# Editing an antibody Fv against the ARID domain of lysine-specific demethylase 5C

Target, the ARID domain of mouse lysine-specific demethylase 5C: TRVKLNYLDQIAKFWEIQGSSLKIPNVERRILDLYSLSKIVVEEGGYETICKDRRWARVAQRLNYPPGKNIGSLLRSHYERIVYPYEMYQS

Starting Fv, numbered sequentially along each chain: VH: EVQLVQSGAEVKKPGESLKISCKGSGYDFTKYFIGWVRQMPGKGLEWMGIILPVLSDTRYSPSFQGQVTISADKSITTAYLQWSSLKASDTAMYYCARLKHPNKEDDSLLWGQGTLVTVSS VL: DIVMTQTPLSSPVTLGQPASISCRSSQSLVLLTGKNELSWLQQRPGQPPRLLIYEASNRASGVPDRFSGSGAGTDFTLKISRVEAEDVGVYYCMQDKRYPLTFGGGTKVEIK

Predicted starting complex, target first:
Amino acid sequence: TRVKLNYLDQIAKFWEIQGSSLKIPNVERRILDLYSLSKIVVEEGGYETICKDRRWARVAQRLNYPPGKNIGSLLRSHYERIVYPYEMYQS
Amino acid sequence: EVQLVQSGAEVKKPGESLKISCKGSGYDFTKYFIGWVRQMPGKGLEWMGIILPVLSDTRYSPSFQGQVTISADKSITTAYLQWSSLKASDTAMYYCARLKHPNKEDDSLLWGQGTLVTVSS
Amino acid sequence: DIVMTQTPLSSPVTLGQPASISCRSSQSLVLLTGKNELSWLQQRPGQPPRLLIYEASNRASGVPDRFSGSGAGTDFTLKISRVEAEDVGVYYCMQDKRYPLTFGGGTKVEIK
Repeated sequence: TRVKLNYLDQIAKFWEIQGSSLKIPNVERRILDLYSLSKIVVEEGGYETICKDRRWARVAQRLNYPPGKNIGSLLRSHYERIVYPYEMYQS
Repeated sequence: EVQLVQSGAEVKKPGESLKISCKGSGYDFTKYFIGWVRQMPGKGLEWMGIILPVLSDTRYSPSFQGQVTISADKSITTAYLQWSSLKASDTAMYYCARLKHPNKEDDSLLWGQGTLVTVSS
Repeated sequence: DIVMTQTPLSSPVTLGQPASISCRSSQSLVLLTGKNELSWLQQRPGQPPRLLIYEASNRASGVPDRFSGSGAGTDFTLKISRVEAEDVGVYYCMQDKRYPLTFGGGTKVEIK
């Protein structure tokens, strides 16, 4: 959608002007939806709250990933590296 | 009023240190990239590097890496450009600039008034 | 680095006549949304740079409509429809798509 494309442009630009190319990771053989990940993290109360309450598996569930395989932990890692710095810039 | 106000002109000798400043006011200083631009006498504009104060994340253009230090103090909304040992070739006008923020209204590239640095024996 | 090449280096213009400045980038400046990360700056004698045009074609606040920008991808143009005395100065294109940020070499506009 247009909102998602604008989000992708802005987060990519944020990294590119700092000398880092944005490479969107694959999770379970599909391209990670950074926009939905960001939105779900906000809805769940933010990065710190999700970590404290151990709810990264719920984030994975909301992104329609199958249970198991430490998908929540992988999503946390990608969020910390890619999305969290951009969200601090945005907020 | 959104502004960038730079410190005054400097006359220095080679080998001396220098720290010049760029104070931002009228906006959320922590959320905007601040860049430094050099303009040597009679020459064009060159980006030296940028900082994002909220993350304290600094990047230098390759030709300026190791030549200067860019920093910021969020508590007084001020960015800095700093030399440990000036050379005559550092004689130039130095501008700070605030990059636009893509999701904020009235967000445009904004320039400070410039700081003339003269380095001569 | 994205190299920005401006032509001409100097543009002497009769008062009231048009001026046209070209900027070419070594890589495309287009984003996924179709926006082009190309700005035009004006530097009057003795003054700091001033933003004229952003995203290739949008005039910044307070910029007269005799200034217009066009182009996309790698080729961009700034036009002044009728040059006035206050338009004397050096004009720069600048890209802010990719590290490091880079400027064109500048074009001096002067009244002949």

All structures and effects described here were predicted by a model, and none was checked by experiment.

## CDR-L3 and the VH loops around target E16 and Y89

The first variant carried VL K97R, and its predicted effect was neutral. Arginine, like lysine, only grazed target E16 and I17, so exchanging one positive side chain for another added no salt bridge. The starting design remained the running best.

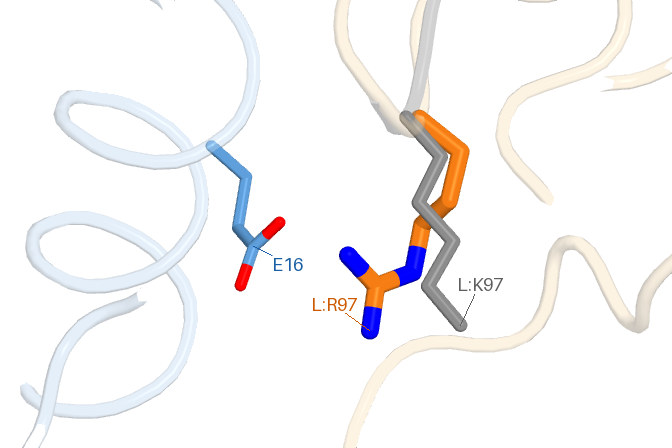
VL K97R beside target E16, with the old side chain in gray, the new one in orange and the target in blue. The close-ups each come from a single predicted structure, whose polar contacts are dashed; the text goes by what most predictions agree on, which may be fewer bonds.

VH N103P had a strongly negative predicted effect. The asparagine had hydrogen-bonded to target Q90, whereas proline, which has no polar side chain, found no lasting contact. Target Y89 also switched partners from VH H101 to VH K100, suggesting that the rigid proline had rearranged CDR-H3.

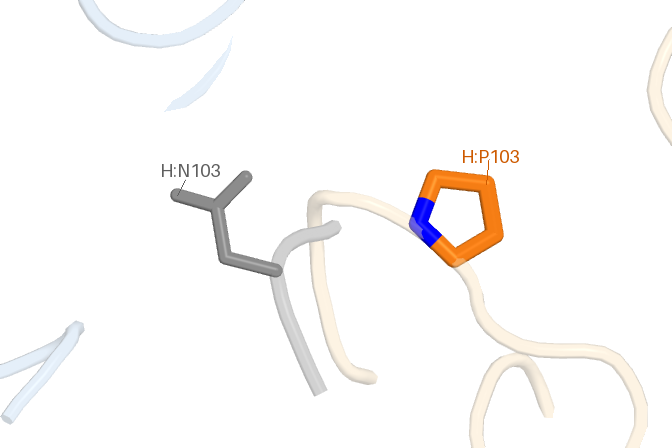
VH N103P, with the old binder laid onto the new pose and no target residue near enough to draw.

For VH F33I, the predicted effect was negative. The CDR-H1 phenylalanine had lain against target F14, I17, Q18 and Y89, and isoleucine kept only Y89. VH I50 and VH L99 picked up some packing, but apparently could not replace a broad aromatic ring.

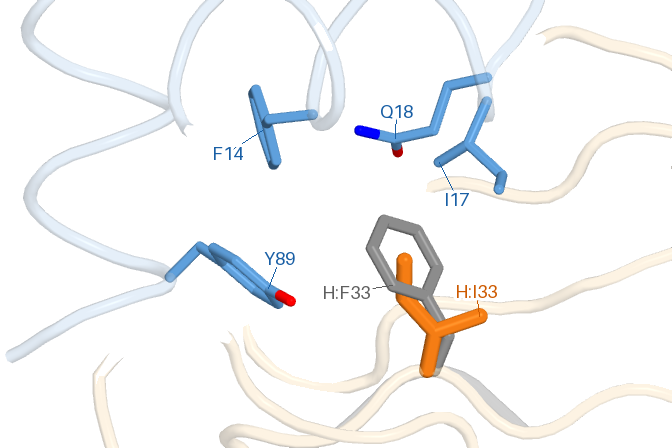
VH F33I among target F14, I17, Q18 and Y89.

VL E37Q, K97R and Y99S together had a positive predicted effect. VL Q37 held target K13 with a hydrogen bond in place of a salt bridge, and VL R97 now formed a salt bridge with target E16. VL S99 gave up the tyrosine's packing against target Q18 and G19 but kept its backbone hydrogen bond to E16 and its contact with I17. Since VL K97R alone had been neutral, the gain probably needed at least one companion edit. This variant became the running best, carrying all three forward.

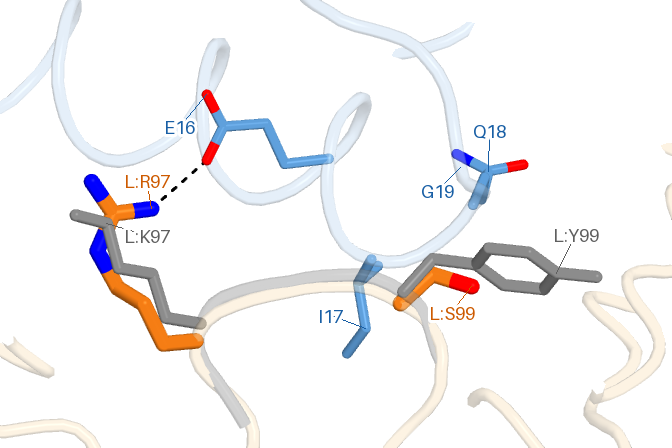
VL Y99S and K97R beside target E16, I17, Q18 and G19.

## Target K13 and the patch around F14 and I17

Combining VH L55M with VL T33L and D96W gave a strongly negative predicted effect. Methionine preserved the packing against target P85 and M88. VL L33, however, lost the threonine's side-chain hydrogen bond to target D9, and VL W96 lay against target K13 and I17 without the former salt bridge. Putting nonpolar bulk beside these charges may have been costly, though no edit was isolated.

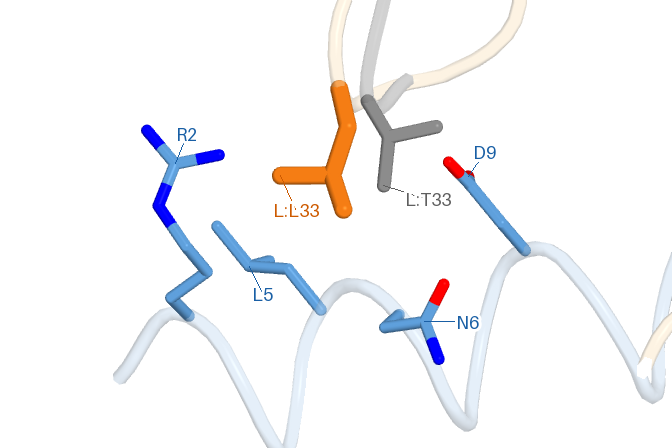
VL T33L near target R2, L5, N6 and D9.

With VH F33W, VH N103P and the reversion VL R97K, the predicted effect was neutral. Tryptophan kept the phenylalanine's packing and added a hydrogen bond to target Q18. Proline replaced an asparagine that only skimmed target Q90 in this background, while VL K97 lost the salt bridge to target E16. Gains and losses may have cancelled, and the running best stood.

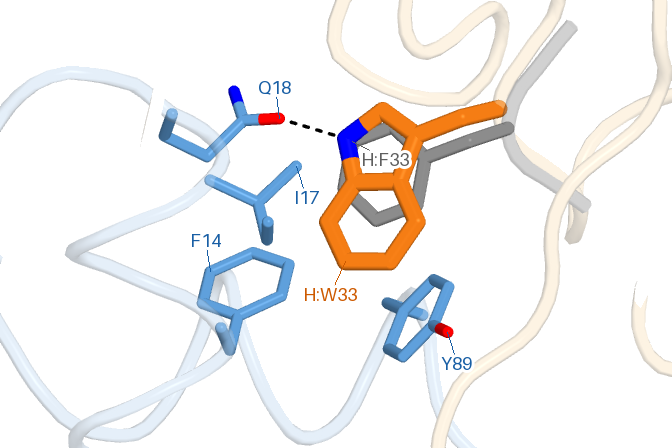
VH F33W against target F14, I17, Q18 and Y89.

The predicted effect of VH K31M, F33L and L52I was strongly negative. The original residues had together covered target F14, I17, Q18, M88 and Y89, with VH K31 also hydrogen-bonding to target S91. The variant could not be placed reliably on the target, leaving no new contacts to interpret.

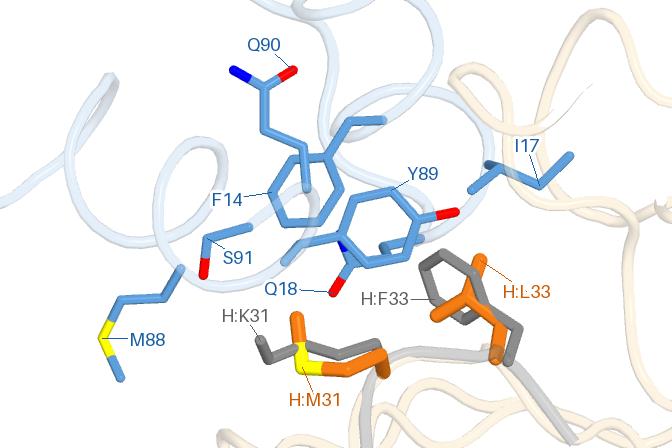
VH K31M and F33L with target F14, I17, Q18, M88, Y89 and S91.

A variant with VH F33L, R59L and K100E showed a negative predicted effect. VH L33 merely brushed target I17, losing the ring's broad coverage. VH L59 retained packing against target Q18 and G19, and VH position 100 stayed marginal to target Y89. Given the result for VH F33I, the missing ring was the likeliest cause.

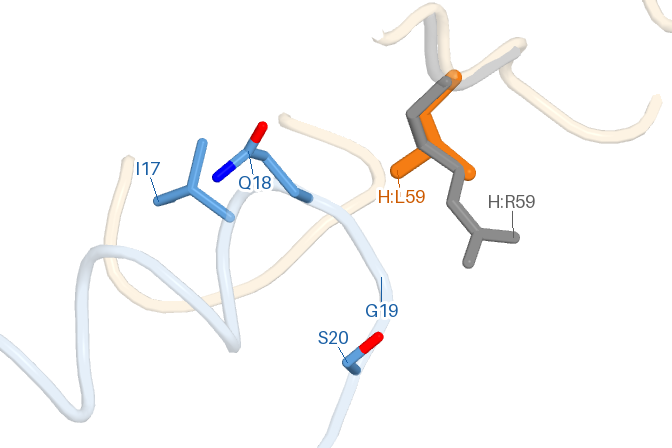
VH R59L beside target I17, Q18, G19 and S20.

VH L55E, VH R59G and VL D96K produced a strongly negative predicted effect. No dependable model of the complex emerged, so only the old contacts offered clues. The edits put a charge where leucine had met target P85 and M88, removed the side chain lying along target Q18 and G19, and turned an acidic partner of target K13 into a like charge.

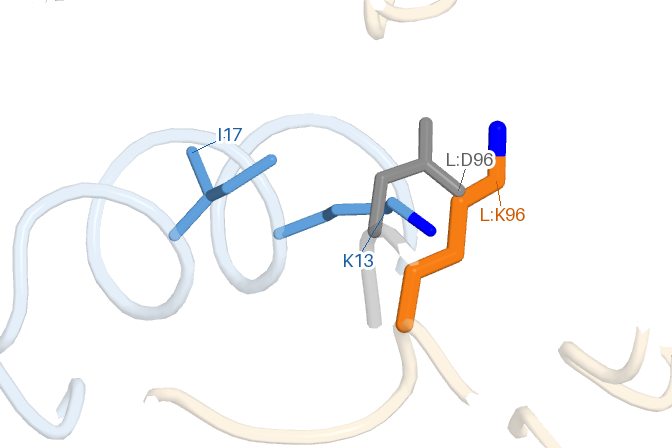
VL D96K near target K13 and I17.

## CDR-H2 and its neighbours along target Q18 and M88

On its own, VH I50E had a strongly negative predicted effect. Both side chains touched target I17, but glutamate brought a carboxylate to that hydrophobic surface, probably shedding water without finding a compensating partner. The backbone hydrogen bond between VL S99 and target E16 also disappeared.

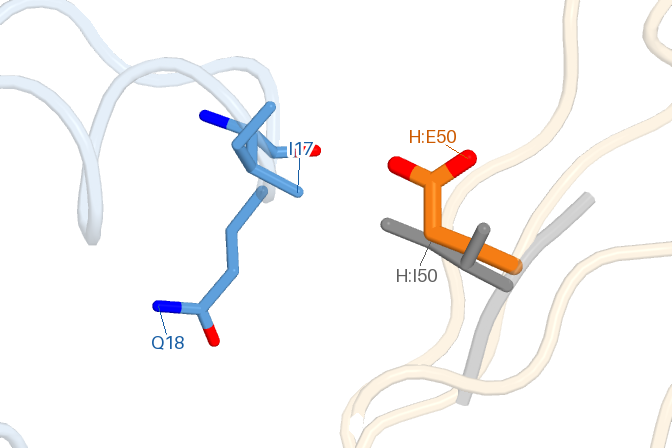
VH I50E beside target I17 and Q18.

For VH V54R, VH N103Y and VL R97A, the predicted effect was strongly negative. VH R54 still met target M88, and VH Y103 gained packing against target Q10, Y86 and Q90, plus a hydrogen bond to Y86. Target E16, however, lost both its salt bridge to VL position 97 and its backbone bond to VL S99, while VH K31 left target M88 and Y89. These losses may have outweighed the new contacts.

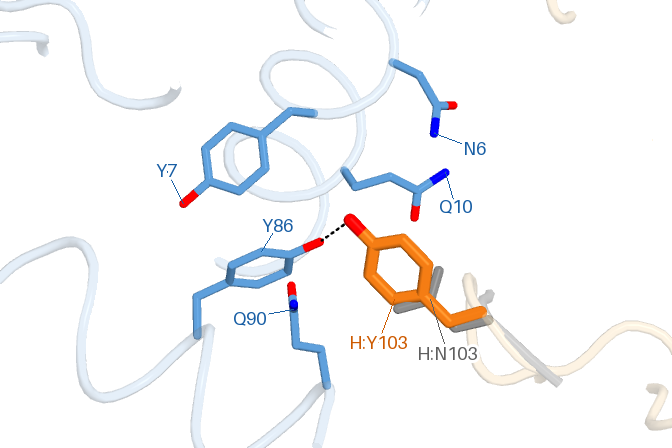
VH N103Y among target N6, Y7, Q10, Y86 and Q90.

Introducing VH L52I, R59S and H101E led to a negative predicted effect. VH I52 still touched target F14 and Y89, VH S59 hydrogen-bonded to the backbone of target Q18, and VH E101 bonded to target Y89. These contacts did little to explain the decline, although VH K31 lost its hold on target M88, Y89 and S91.

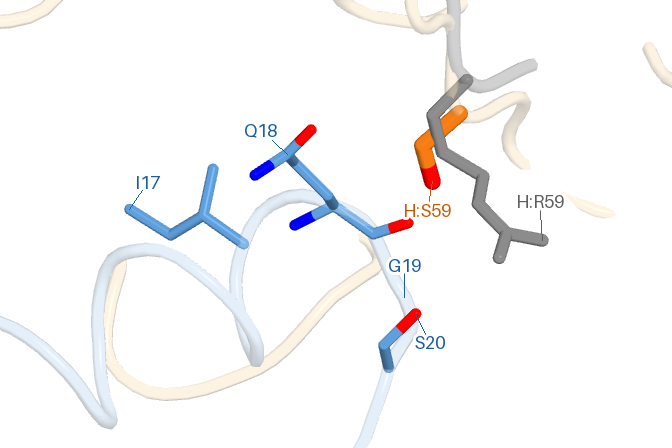
VH R59S next to target I17, Q18, G19 and S20.

The predicted effect of VH D57S was positive. Aspartate had scarcely reached target Q18, whereas serine hydrogen-bonded to it. A small, uncharged hydroxyl plausibly suited this amide better than a carboxylate, which is harder to draw out of water. The edit joined the running best.

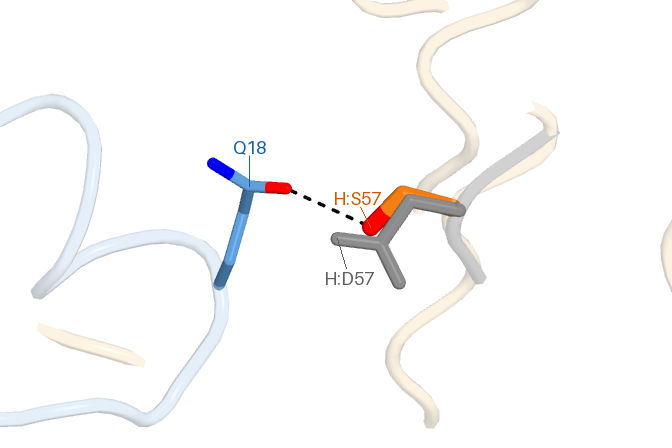
VH D57S beside target Q18.

## CDR-H3 between target Q10 and Q90

In this background, VH N103P had a negative predicted effect. The asparagine's hydrogen bond and packing with target Q90 vanished, and proline made no stable contact in return. VH V54 and L55 also came away from target M88, suggesting a disturbance beyond the edited loop.

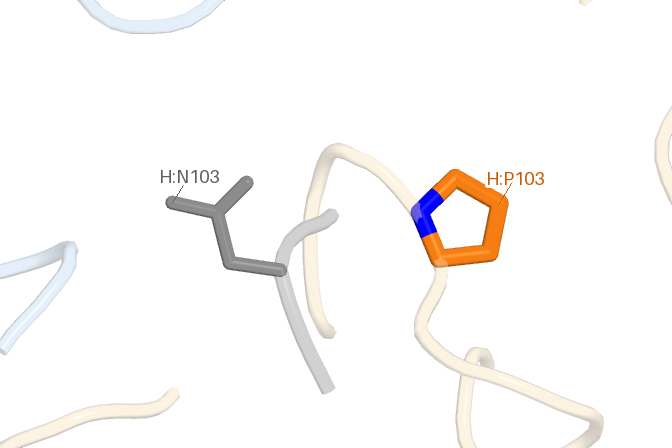
VH N103P, with the old binder superimposed on the new pose and no target residue close enough to show.

VH P102I gave a slightly positive predicted effect. Isoleucine kept the proline's contacts with target Q10 and Y89, extended to K13 and F14, and made a backbone hydrogen bond to Y89. It probably filled this partly hydrophobic space better, and replacing proline also freed a backbone NH. Next door, VH N103 shifted its hydrogen bonding from target Q90 to Q10 and Y86. This variant became the running best.

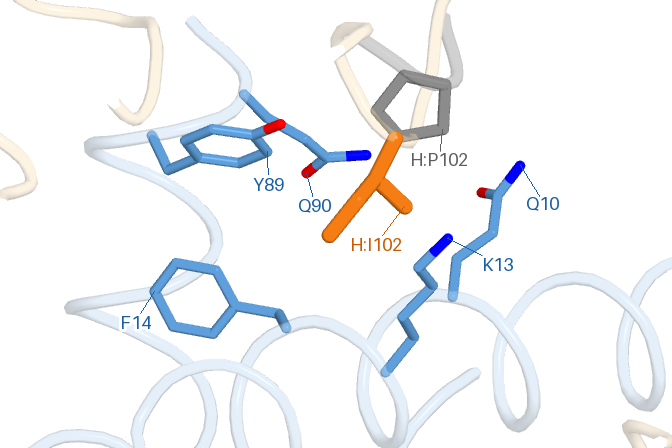
VH P102I among target Q10, K13, F14, Y89 and Q90.

When VH N103F was combined with VL L31N and S99H, the predicted effect was negative. Phenylalanine rested against target Q10, Y86 and Q90 but could not reproduce the asparagine's hydrogen bonds. VL N31 gained a hydrogen bond to target D9 as VL T33 lost its backbone bond there, and VL H99 spread onto target Q18 and G19. The added packing brought no net benefit, and the responsible edit remained unclear.

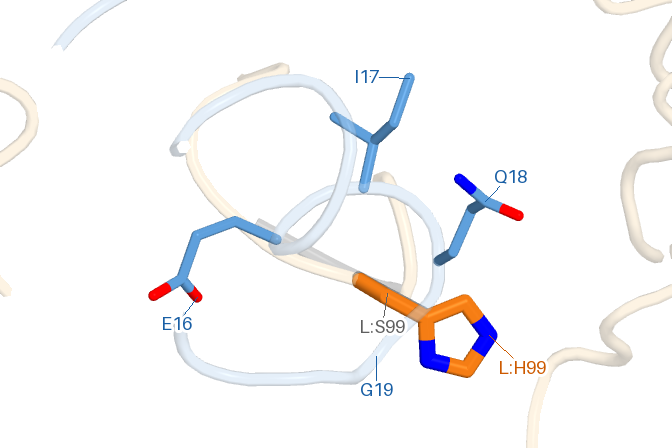
VL S99H beside target E16, I17, Q18 and G19.

VH N103P, now next to VH I102, had a neutral predicted effect. Proline again lacked a persistent contact, giving up target Q10, Y86 and Q90, while VH H101 gained a hydrogen bond to target Q10. Proline had been costly only where the asparagine hydrogen-bonded to target Q90, so its effect seemed to depend on the loop's arrangement. It was not kept.

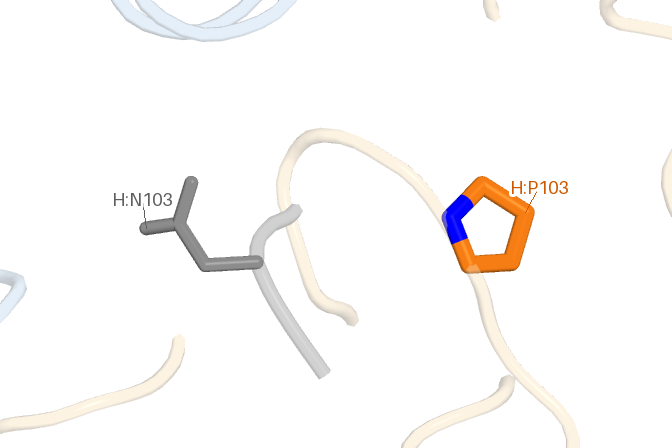
VH N103P, with the old binder overlaid on the new pose and no target residue within drawing range.

## VL along target D9 and K13

For VL D96T, the predicted effect was neutral. Threonine lost the salt bridge to target K13 and only skirted K13 and I17. That bridge therefore appeared dispensable here, and its loss alone was unlikely to explain the earlier variants carrying tryptophan or lysine at this position. The running best kept aspartate.

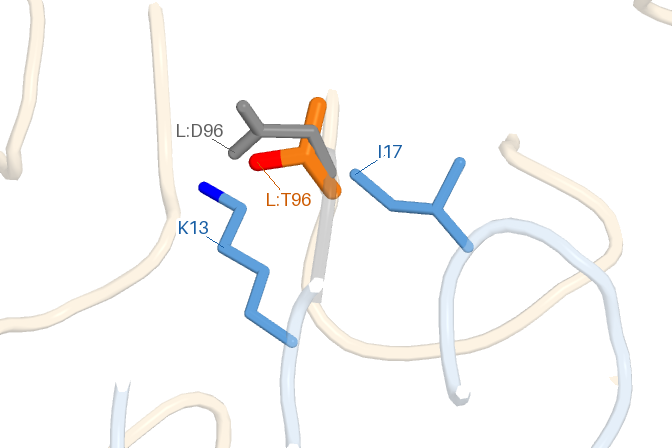
VL D96T near target K13 and I17.

VL L32I had a negligible predicted effect. Isoleucine lost the leucine's packing against target L5 and D9 but preserved the backbone hydrogen bond to D9, suggesting that the exact side-chain shape mattered little. The running best was unchanged.

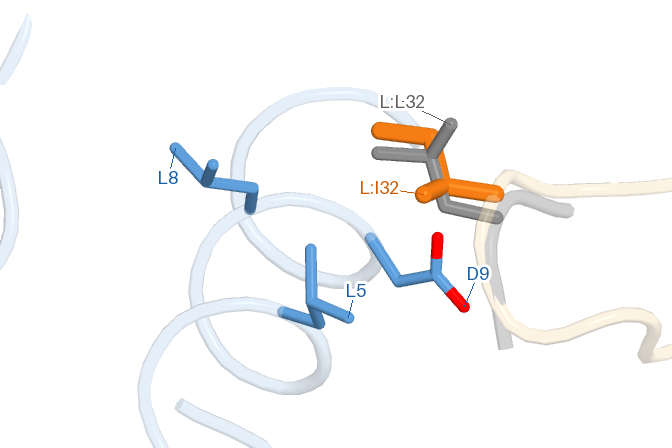
VL L32I beside target L5, L8 and D9.

## The interface as a whole

The overall best design carried VH D57S and P102I with VL E37Q, K97R and Y99S. Relative to the start, their combined predicted effect was strongly positive, and the interface was modelled with confidence.

Final sequence: VH: EVQLVQSGAEVKKPGESLKISCKGSGYDFTKYFIGWVRQMPGKGLEWMGIILPVLSSTRYSPSFQGQVTISADKSITTAYLQWSSLKASDTAMYYCARLKHINKEDDSLLWGQGTLVTVSS VL: DIVMTQTPLSSPVTLGQPASISCRSSQSLVLLTGKNQLSWLQQRPGQPPRLLIYEASNRASGVPDRFSGSGAGTDFTLKISRVEAEDVGVYYCMQDRRSPLTFGGGTKVEIK

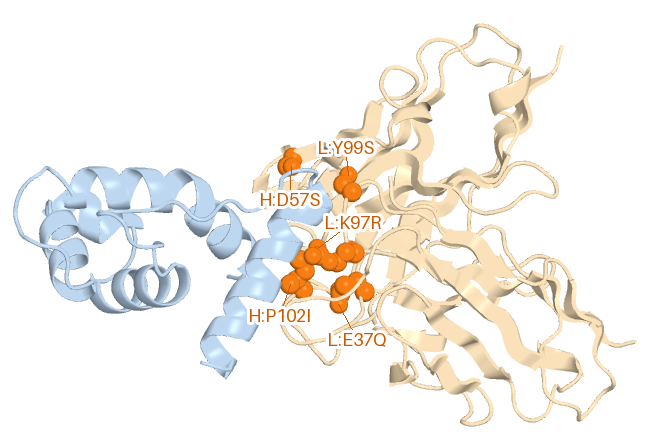
The whole final complex, with the target in pale blue, the binder in pale orange and side chains that differ from the start as orange spheres.

The predictions favored a hydrophobic centre over target F14, I17 and Y89. It called for an aromatic ring at VH 33 and benefited slightly from isoleucine at VH 102, with VH L52 alongside and VH V54 and L55 covering target M88.

Around that centre, they favored well-placed polar groups: serine at VH 57 for target Q18, and asparagine at VH 103 near target Q10, Y86 and Q90. VL Q37, R97 and S99 were favored as a set, offering an amide to target K13, and a positive charge and a backbone hydrogen bond to target E16. CDR-L1 held target D9 through its backbone and the VL T33 hydroxyl, while VL 32 and 96 each tolerated a similarly sized replacement.

The clearest things to avoid were an aliphatic residue at VH 33, a negative charge at VH 50 against target I17, and proline at VH 103 where the asparagine bonded to target Q90. Aromatic residues at VH 103 and bulky or positive residues at VL 96 also looked unfavorable, though they appeared only alongside other edits.